The target is a CHRD domain-containing protein from Pseudomonadota.

Target sequence: MIKKTIAALALGLALAGSAMADSGLKFKARLEGFTLAGVPVATNATGDAKVDVIDGGSALQFRVNVAGIDNLLMAHIHVAPIGSATPVKVTEPAGPVAFWFVGGPPPGGTLGETVNGRLAEGFIITNADLVTWPDPNDAMAGTIEGLINAIMEGRASVIVHTSDGDASTTVPVAGDSPAGELRGTLR

Starting minibinder sequence: MSDKEYRLLGALLEMVANKIMGMSSEEIKEKFVKAYKEAAGDEDVDEEEIERILKAILGLSDKEAVKLFKKLYSLARKEQERRRRQ

Structure prediction before any mutation:
């Protein structure tokens, strides 16, 4: 009985004539040292992300955990364009920002100098929280449905960005990788 | 700060972040003009201010852009905290 179901709020209330909603889609990513452009980053930092589809597919709930991140600057979901080779490898361009866990407008999440633990916990996002990512081939850009499609195709990535503010750095390194220090494709 | 000012601060944060991430100047200009207009409302668009802001930000070094981002973020967080306490 493996079927795709979208978790609904008030599941106990929807139990009559219909079964309690089965588990929704769940996705995860293991984060590793790559920039948004696919350049390797020498880092001992680690991380993971988990995503649950909730509210009948109209919302997502995120958890993002990291260890050993210094100089946290920003953290995002990025979505590669429709037509990318899929799943998008961490060595390939990640695409534009679709959502800001940290550092964005309006500011979301906690920006810290050193992070060991929950970078984002219990984030529930809807259409209103998303950036409409620029993709002329994606009629659903900026929607939860569009983001779920991107995740299922392996086009969505979680990326954590760092910077120590030192202009002398010529290669991405731990604690100073503005284009991304940790990256993982959601699947 | 006012709701409009807060939205404009958000547009600035996004523009500086896009520069930090390596977005081209042409794409930054397009996205910022759109974000500024959405934040300000069409009637309140100051085209000369947009051009001054674009010139200032696109001329920043990477180090300067990161410093500016952190300052803008600090202001936005203080305002967000103020709004949450109300």
């Amino acid at each position: 009985m493996i079927k795709k179901t979208i978790a609904a709020l008030a599941l106990g209330l929807a139990l009559a004539g219909s079964a309690m909603a089965d588990s929704g889609l769940k996705f995860k990513a293991r984060l590793e040292g790559f920039t948004l452009a696919g350049v390797p980053v020498a880092t001992n930092a680690t991380g993971d992300a988990k995503v649950d589809v909730i509210d009948g597919g109209s919302a997502l709930q995120f958890r993002v955990n990291v260890a050993g991140i210094d100089n946290l600057l920003m953290a995002h979901i990025h979505v590669a364009p429709i037509g990318s080779a899929t799943p998008v490898k961490v060595t390939e361009p990640a695409g534009p920002v679709a959502f800001w866990f940290v550092g964005g407008p309006p500011p979301g999440g906690t920006l810290g100098e050193t992070v060991n633990g929950r970078l984002a916990e219990g984030f529930i996002i809807t259409n209103a929280d998303l950036v409409t990512w620029p993709d002329p081939n994606d009629a659903m850009a900026g929607t939860i449905e569009g983001l779920i499609n991107a995740i299922m195709e392996g086009r969505a990535s979680v990326i954590v960005h760092t910077s120590d503010g030192d202009a002398s750095t010529t290669v991405p390194v731990a604690g100073d990788s503005p284009a991304g220090e940790l990256r993982g494709t959601l699947r | 700060m006012s709701d409009k000012e807060y939205r404009l601060l958000g547009a600035l944060l996004e523009m500086v972040a896009n520069k930090i991430m390596g977005m081209s100047s042409e794409e930054i200009k397009e996205k910022f003009v759109k974000a500024y207009k959405e934040a300000a409302g069409d009637e309140d668009v100051d085209e000369e201010e947009i051009e001054r802001i674009l010139k200032a930000i696109l001329g920043l070094s990477d180090k300067e852009a990161v410093k500016l981002f952190k300052k803008l973020y600090s202001l936005a967080r203080k305002e967000q905290e103020r709004r949450r306490r109300q």

Every structure and every effect on binding described here is computed by a predictive model, not measured in an experiment.

## Trial 1: A17T

Binder residue A17, in helix 1, rests against target W100. What happens when A17T puts a branched, polar side chain there?

Prediction: Binding is reduced, and the starting design remains the parent sequence. T17 makes no lasting target contact, the binder shifts, and its V66 leaves target S163. Threonine may be too bulky or too polar for a spot that suits a methyl group.

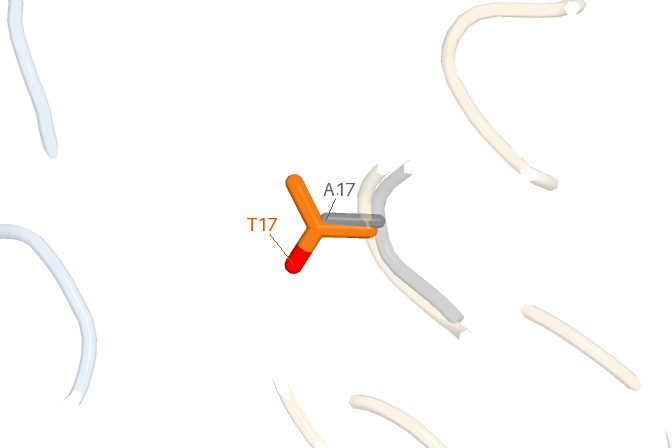
A17T, with the old binder overlaid on the new pose, the old side chain gray and the new one orange; target residues, blue in other close-ups, are too distant to appear. Dashes in these pictures mark polar contacts in a single prediction; the text follows the consensus of the predictions, so the two can differ.

## Trial 2: E14K

E14, in binder helix 1, lies against target P105. What does reversing its charge with E14K do?

Prediction: The substitution is predicted to be highly damaging and is dropped. The binder can no longer be placed reliably on the target. This site may prefer a negative charge, although a contact with proline does not explain why.

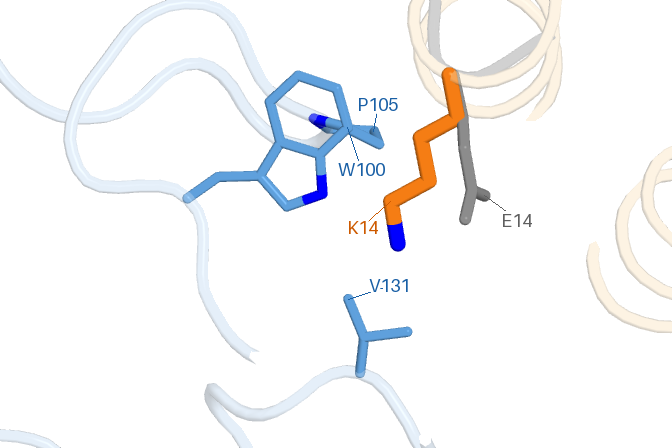
E14K overlaid on the parent's pose, with target W100, P105 and V131.

## Trial 3: M21E

M21, in binder helix 1, nestles among target L36, M74, H76 and H161. How does M21E, which brings an acid of similar length, fare?

Prediction: Predicted affinity decreases sharply, so M21 stays. No dependable arrangement of the complex emerges. Methionine is flexible and nonpolar, whereas a carboxylate would probably pay heavily for shedding water to enter this pocket.

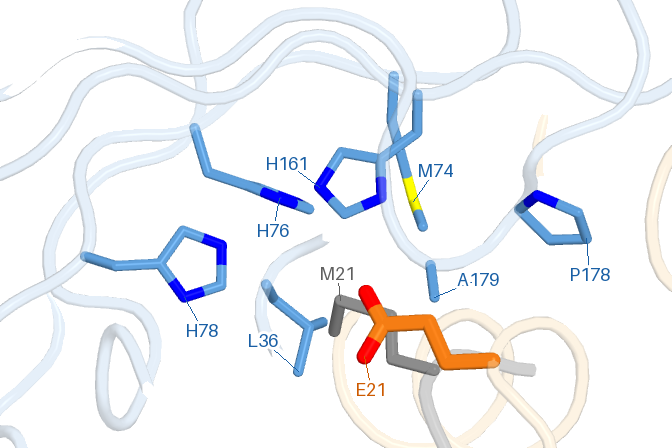
M21E with target L36, M74, H76, H78, H161, P178 and A179.

## Trial 4: V66T

V66, in binder helix 4, touches target S163. What follows when V66T exchanges one of its methyl groups for a hydroxyl?

Prediction: The variant is predicted to bind worse and is set aside. The binder moves: its T66 meets target T170 and its M21 reaches target W100. Binder F69 loses target M74 and G103, and binder Y73 also loses that glycine. Since valine and threonine are similar in shape, polarity is the likely cause.

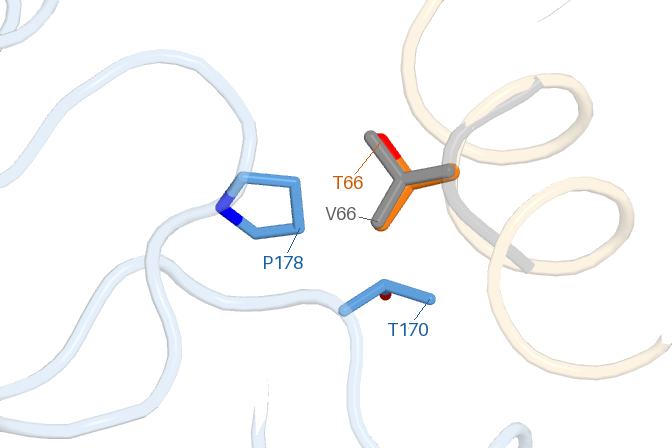
V66T, with the old binder overlaid on the new pose, beside target T170 and P178.

## Trial 5: I20P

I20, in binder helix 1, makes a nonpolar contact with target L73. What is the effect of I20P?

Prediction: Predicted binding is greatly reduced, and I20 is kept. The binder's position becomes uncertain. Proline lacks the backbone NH needed for helical hydrogen bonding, so it may distort the helix right beside binder M21.

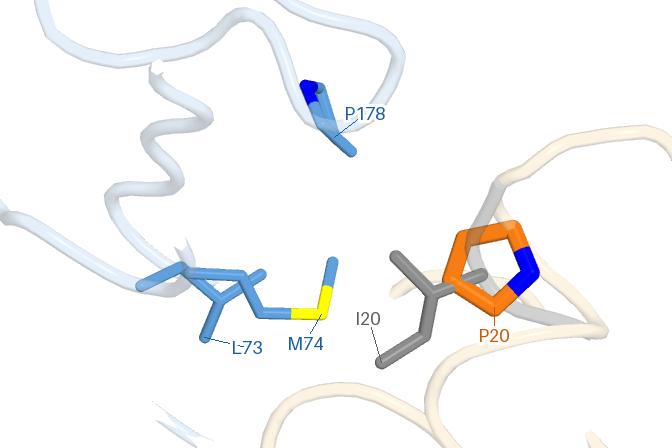
I20P overlaid on the parent's pose, with target L73, M74 and P178.

## Trial 6: M21D

Binder M21 sits in the pocket of target L36, M74, H76 and H161. How does the short acid introduced by M21D compare?

Prediction: M21D is predicted to diminish binding severely and is discarded. It yields no trustworthy binding geometry. With acids of both lengths faring alike, buried charge and lost nonpolar packing are likelier explanations than reach.

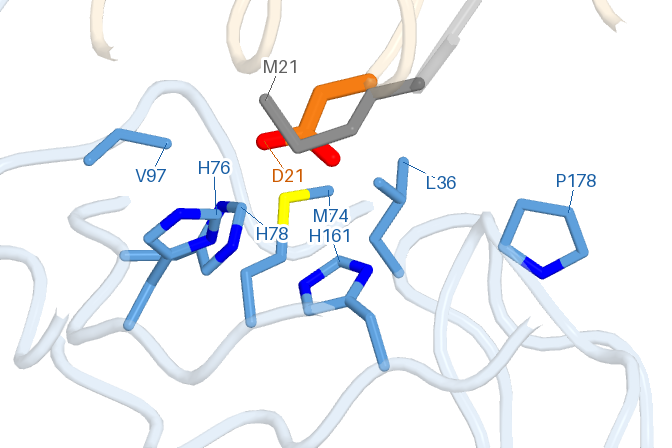
M21D with target L36, M74, H76, H78, V97, H161 and P178.

## Trial 7: E14Q

Binder E14 contacts target P105. What if E14Q removes the charge while preserving the shape?

Prediction: Predicted affinity decreases, and the parent sequence keeps E14. Q14 lies against target W100 instead, while binder F69 picks up target L111. Neutralizing the charge costs less than reversing it, which suggests that the acid matters, though no charged partner is evident.

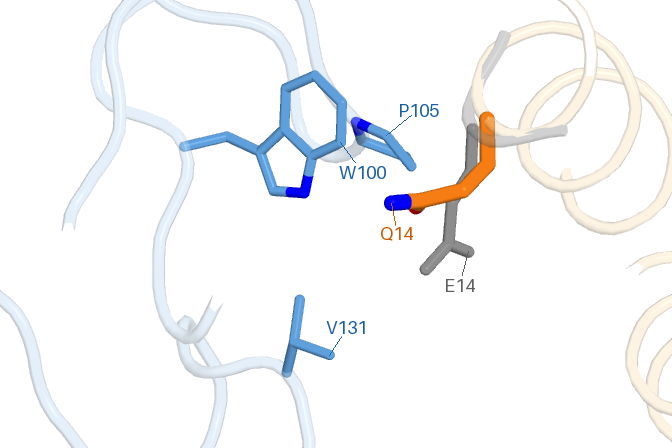
E14Q with target W100, P105 and V131.

## Trial 8: F69G

The ring of F69, in binder helix 4, covers target L73, M74 and G103. What happens when F69G removes the side chain?

Prediction: This variant is predicted to bind far worse and is not adopted. It has no well-defined placement on the target. Glycine presumably leaves a nonpolar patch uncovered and may also loosen the helix.

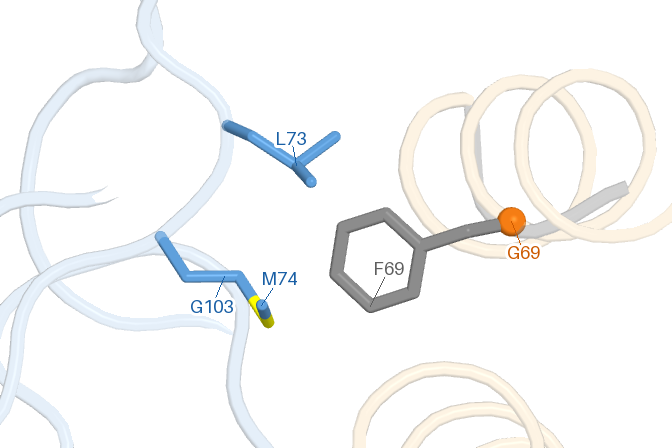
F69G overlaid on the parent's pose, with target L73, M74 and G103.

## Trial 9: G10K

G10, in binder helix 1, only grazes target P105. What does the long, positive side chain of G10K do here?

Prediction: The substitution is predicted to be tolerated, with no clear gain, so G10 stays. K10 settles against target P105 and the binder shifts. The added contact may be too small to matter, or offset by the cost of restraining a flexible lysine.

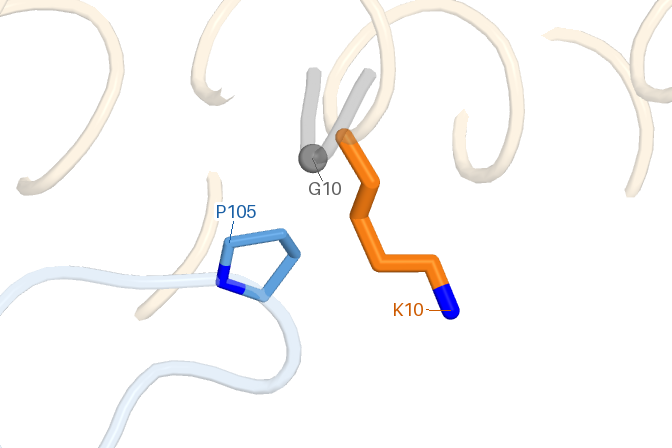
G10K with target P105.

## Trial 10: D62Q

D62, in binder helix 4, has no persistent contact with the target. How does the longer, neutral side chain of D62Q affect the design?

Prediction: D62Q is predicted to boost binding and joins the parent sequence. Q62 just brushes target P178, but the binder repositions and its V66 gains target G165. Removing a negative charge near the target loop carrying D166 might ease repulsion, although the contacts do not establish this.

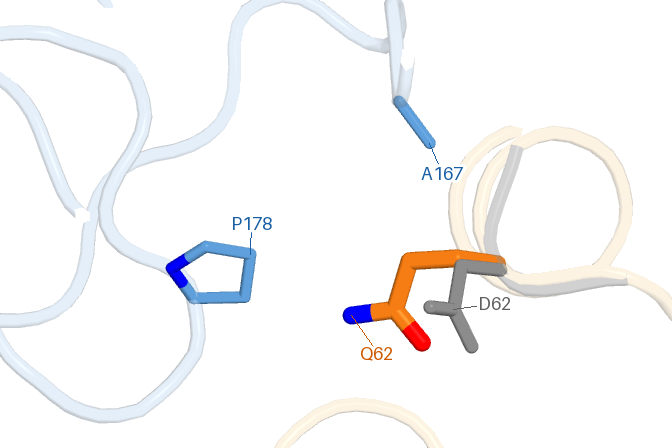
D62Q with target A167 and P178.

## Trial 11: F69L

In the new parent sequence, binder F69 touches target L73, M74, G103 and L111. What comes of F69L, which is smaller but still nonpolar?

Prediction: Predicted binding is reduced, so F69 is retained. L69 holds target L73 and M74 but misses G103 and L111. Binder Y6 gains target P106, while binder Y73, A76 and R77 lose their packing against target P107. The full ring seems to help seat this stretch of helix 4.

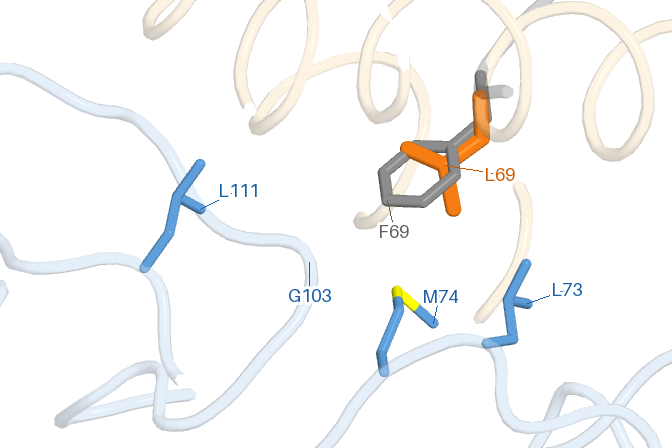
F69L with target L73, M74, G103 and L111.

## Trial 12: M21E

With Q62 in place, binder M21 still contacts target L36, M74, H76 and H161. How does M21E behave in this background?

Prediction: It is again predicted to be very damaging and is left out. The complex has no reliable arrangement. The pocket's apparent dislike of an acid persists despite the substitution in helix 4.

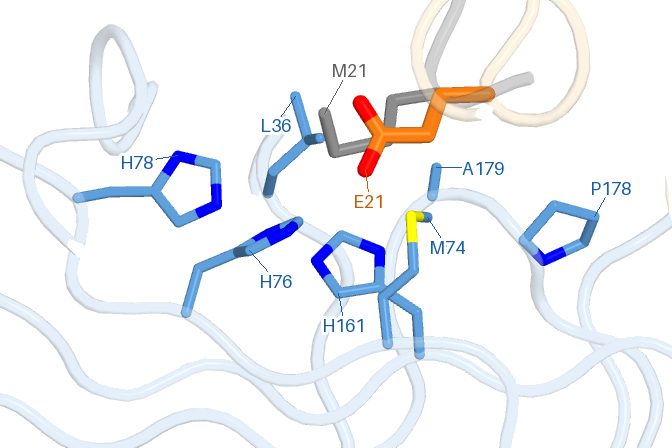
M21E among target L36, M74, H76, H78, H161, P178 and A179.

## Trial 13: F69S

Binder F69 spans target L73, M74, G103 and L111. What results when F69S offers them a small, polar side chain?

Prediction: Predicted affinity decreases steeply, and the parent sequence stands. Where the binder sits is no longer clear. Serine and glycine both cost more than leucine, pointing to a need for nonpolar bulk.

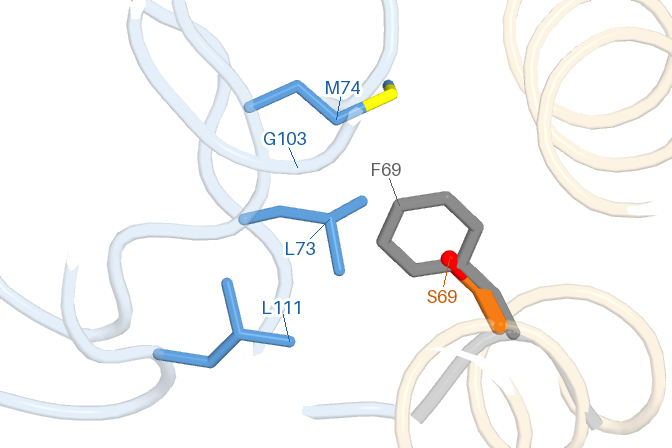
F69S overlaid on the parent's pose, with target L73, M74, G103 and L111.

## Trial 14: Y73F

Y73, in binder helix 4, lies against target G103, P107 and L111 and hydrogen-bonds to the backbone of target G108 and G109. What does removing its hydroxyl with Y73F do?

Prediction: The substitution is predicted to be advantageous and is carried forward. F73 gives up the hydrogen bonds, keeps the other contacts and presses against target G108. Binder E14 regains target P105, while binder V66 loses target G165. The hydrogen bonds may not have repaid the cost of stripping water from the hydroxyl.

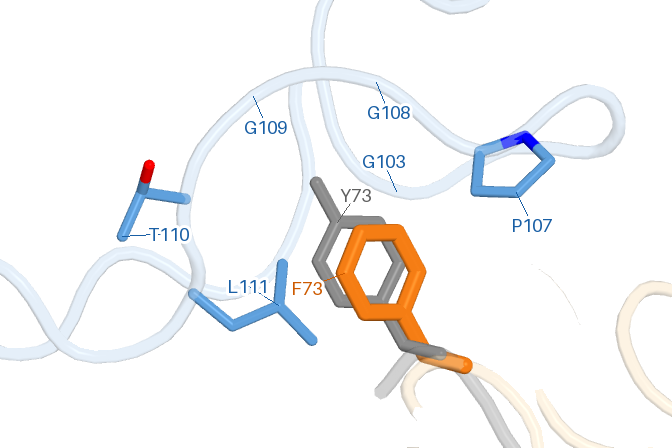
Y73F with target G103, P107, G108, G109, T110 and L111.

## Trial 15: E14F

Binder E14 rests on target P105. How does the site respond to an aromatic ring from E14F?

Prediction: The variant is predicted to bind much worse, so E14 remains. F14 meets target W100, but binder F73 loses target G108, and binder R77 loses its hydrogen bond to the backbone of target P107. Every replacement tried here removes the negative charge, which may be the shared problem, and the ring's bulk could add to it.

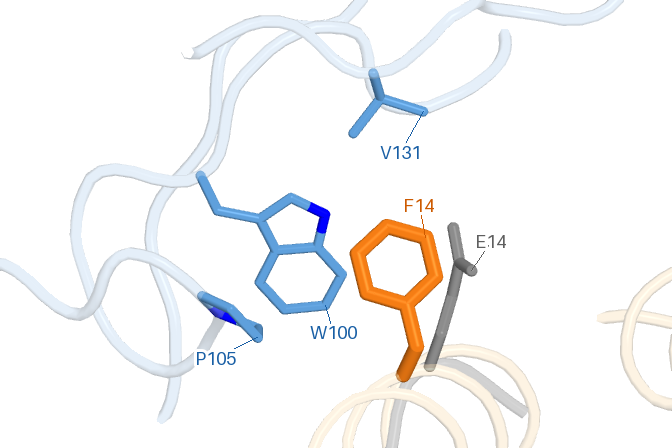
E14F with target W100, P105 and V131.

## Trial 16: M23F

M23, in the binder loop after helix 1, has no consistent target partner. What changes with the rigid ring of M23F?

Prediction: Predicted affinity increases, and M23F enters the parent sequence. F23 lies against target L36, G95 and P96, and K31 in binder helix 2 now reaches target P134. The ring probably extends the nonpolar interface around binder M21, which also touches target L36.

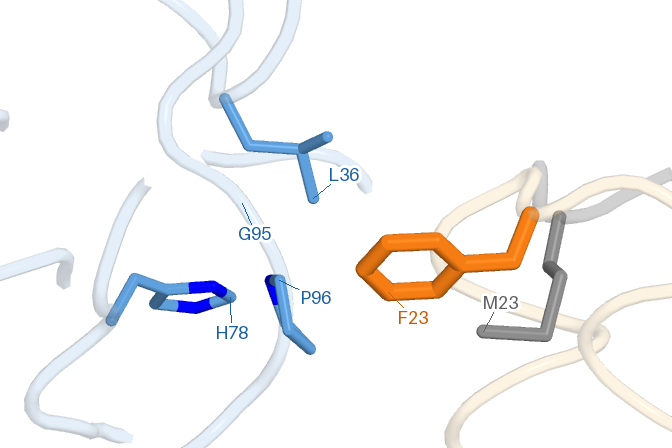
M23F with target L36, H78, G95 and P96.

## Trial 17: L9A

L9, in binder helix 1, makes no sustained target contact. What is the effect of trimming it with L9A?

Prediction: Predicted binding is essentially unchanged, and the parent sequence keeps L9. A9 likewise finds no regular partner, though binder I20 recovers its contact with target L73. Position 9 appears to contribute little to the interface.

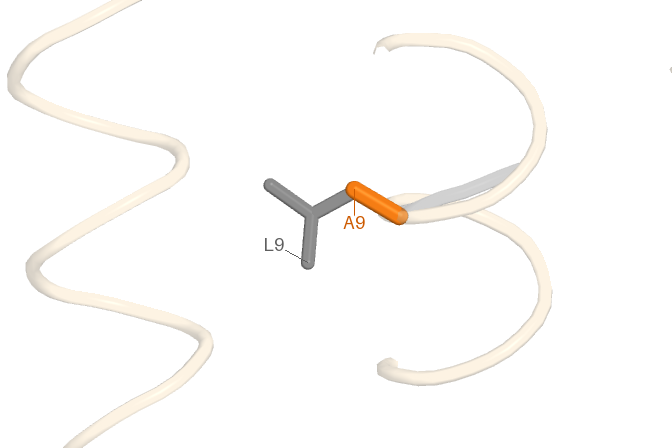
L9A, with no target residue near enough to be drawn.

## The resulting design

The best design combines D62Q, Y73F and M23F, and is predicted to bind far better than the starting design, with a confidently modelled interface.

Final sequence: MSDKEYRLLGALLEMVANKIMGFSSEEIKEKFVKAYKEAAGDEDVDEEEIERILKAILGLSQKEAVKLFKKLFSLARKEQERRRRQ

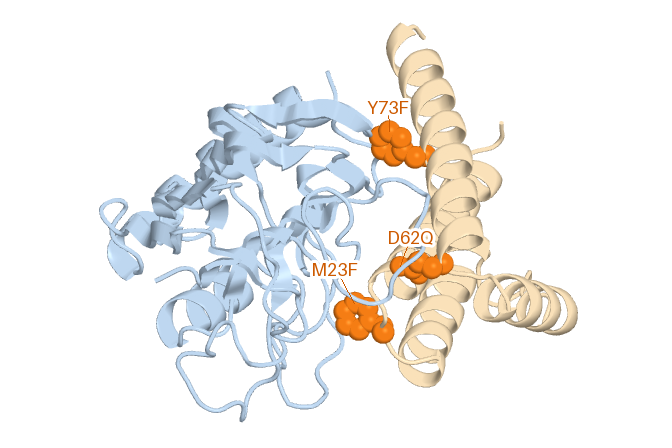
The whole final complex, with the target pale blue, the binder pale orange and the side chains from M23F, D62Q and Y73F as orange spheres.

## What this target wants

The predictions favor a mostly nonpolar face built from binder helices 1 and 4. On helix 1, they favor methionine at 21 for the pocket of target L36, M74, H76, V97 and H161, a small alanine at 17 against target W100, and a helix-compatible isoleucine at 20. Glutamate at binder position 14, beside target P105, beats every alternative tried, for reasons the contacts leave open. In the following binder loop, phenylalanine at 23 extends the interface to target G95 and P96.

On helix 4, the predictions favor phenylalanine at 69 over target L73, M74 and L111, and phenylalanine rather than tyrosine at 73 against the target's glycine- and proline-rich loop. Binder R77 and Q80 hydrogen-bond to that loop's backbone, though neither is varied here. Valine is preferred to threonine at binder position 66, and glutamine to aspartate at 62.

The binder substitutions predicted to be most damaging are acids at 21, proline at 20, glycine or serine at 69, and lysine or phenylalanine at 14. Threonine at 17 or 66, leucine at 69 and glutamine at 14 carry smaller but clear predicted costs and are also best avoided.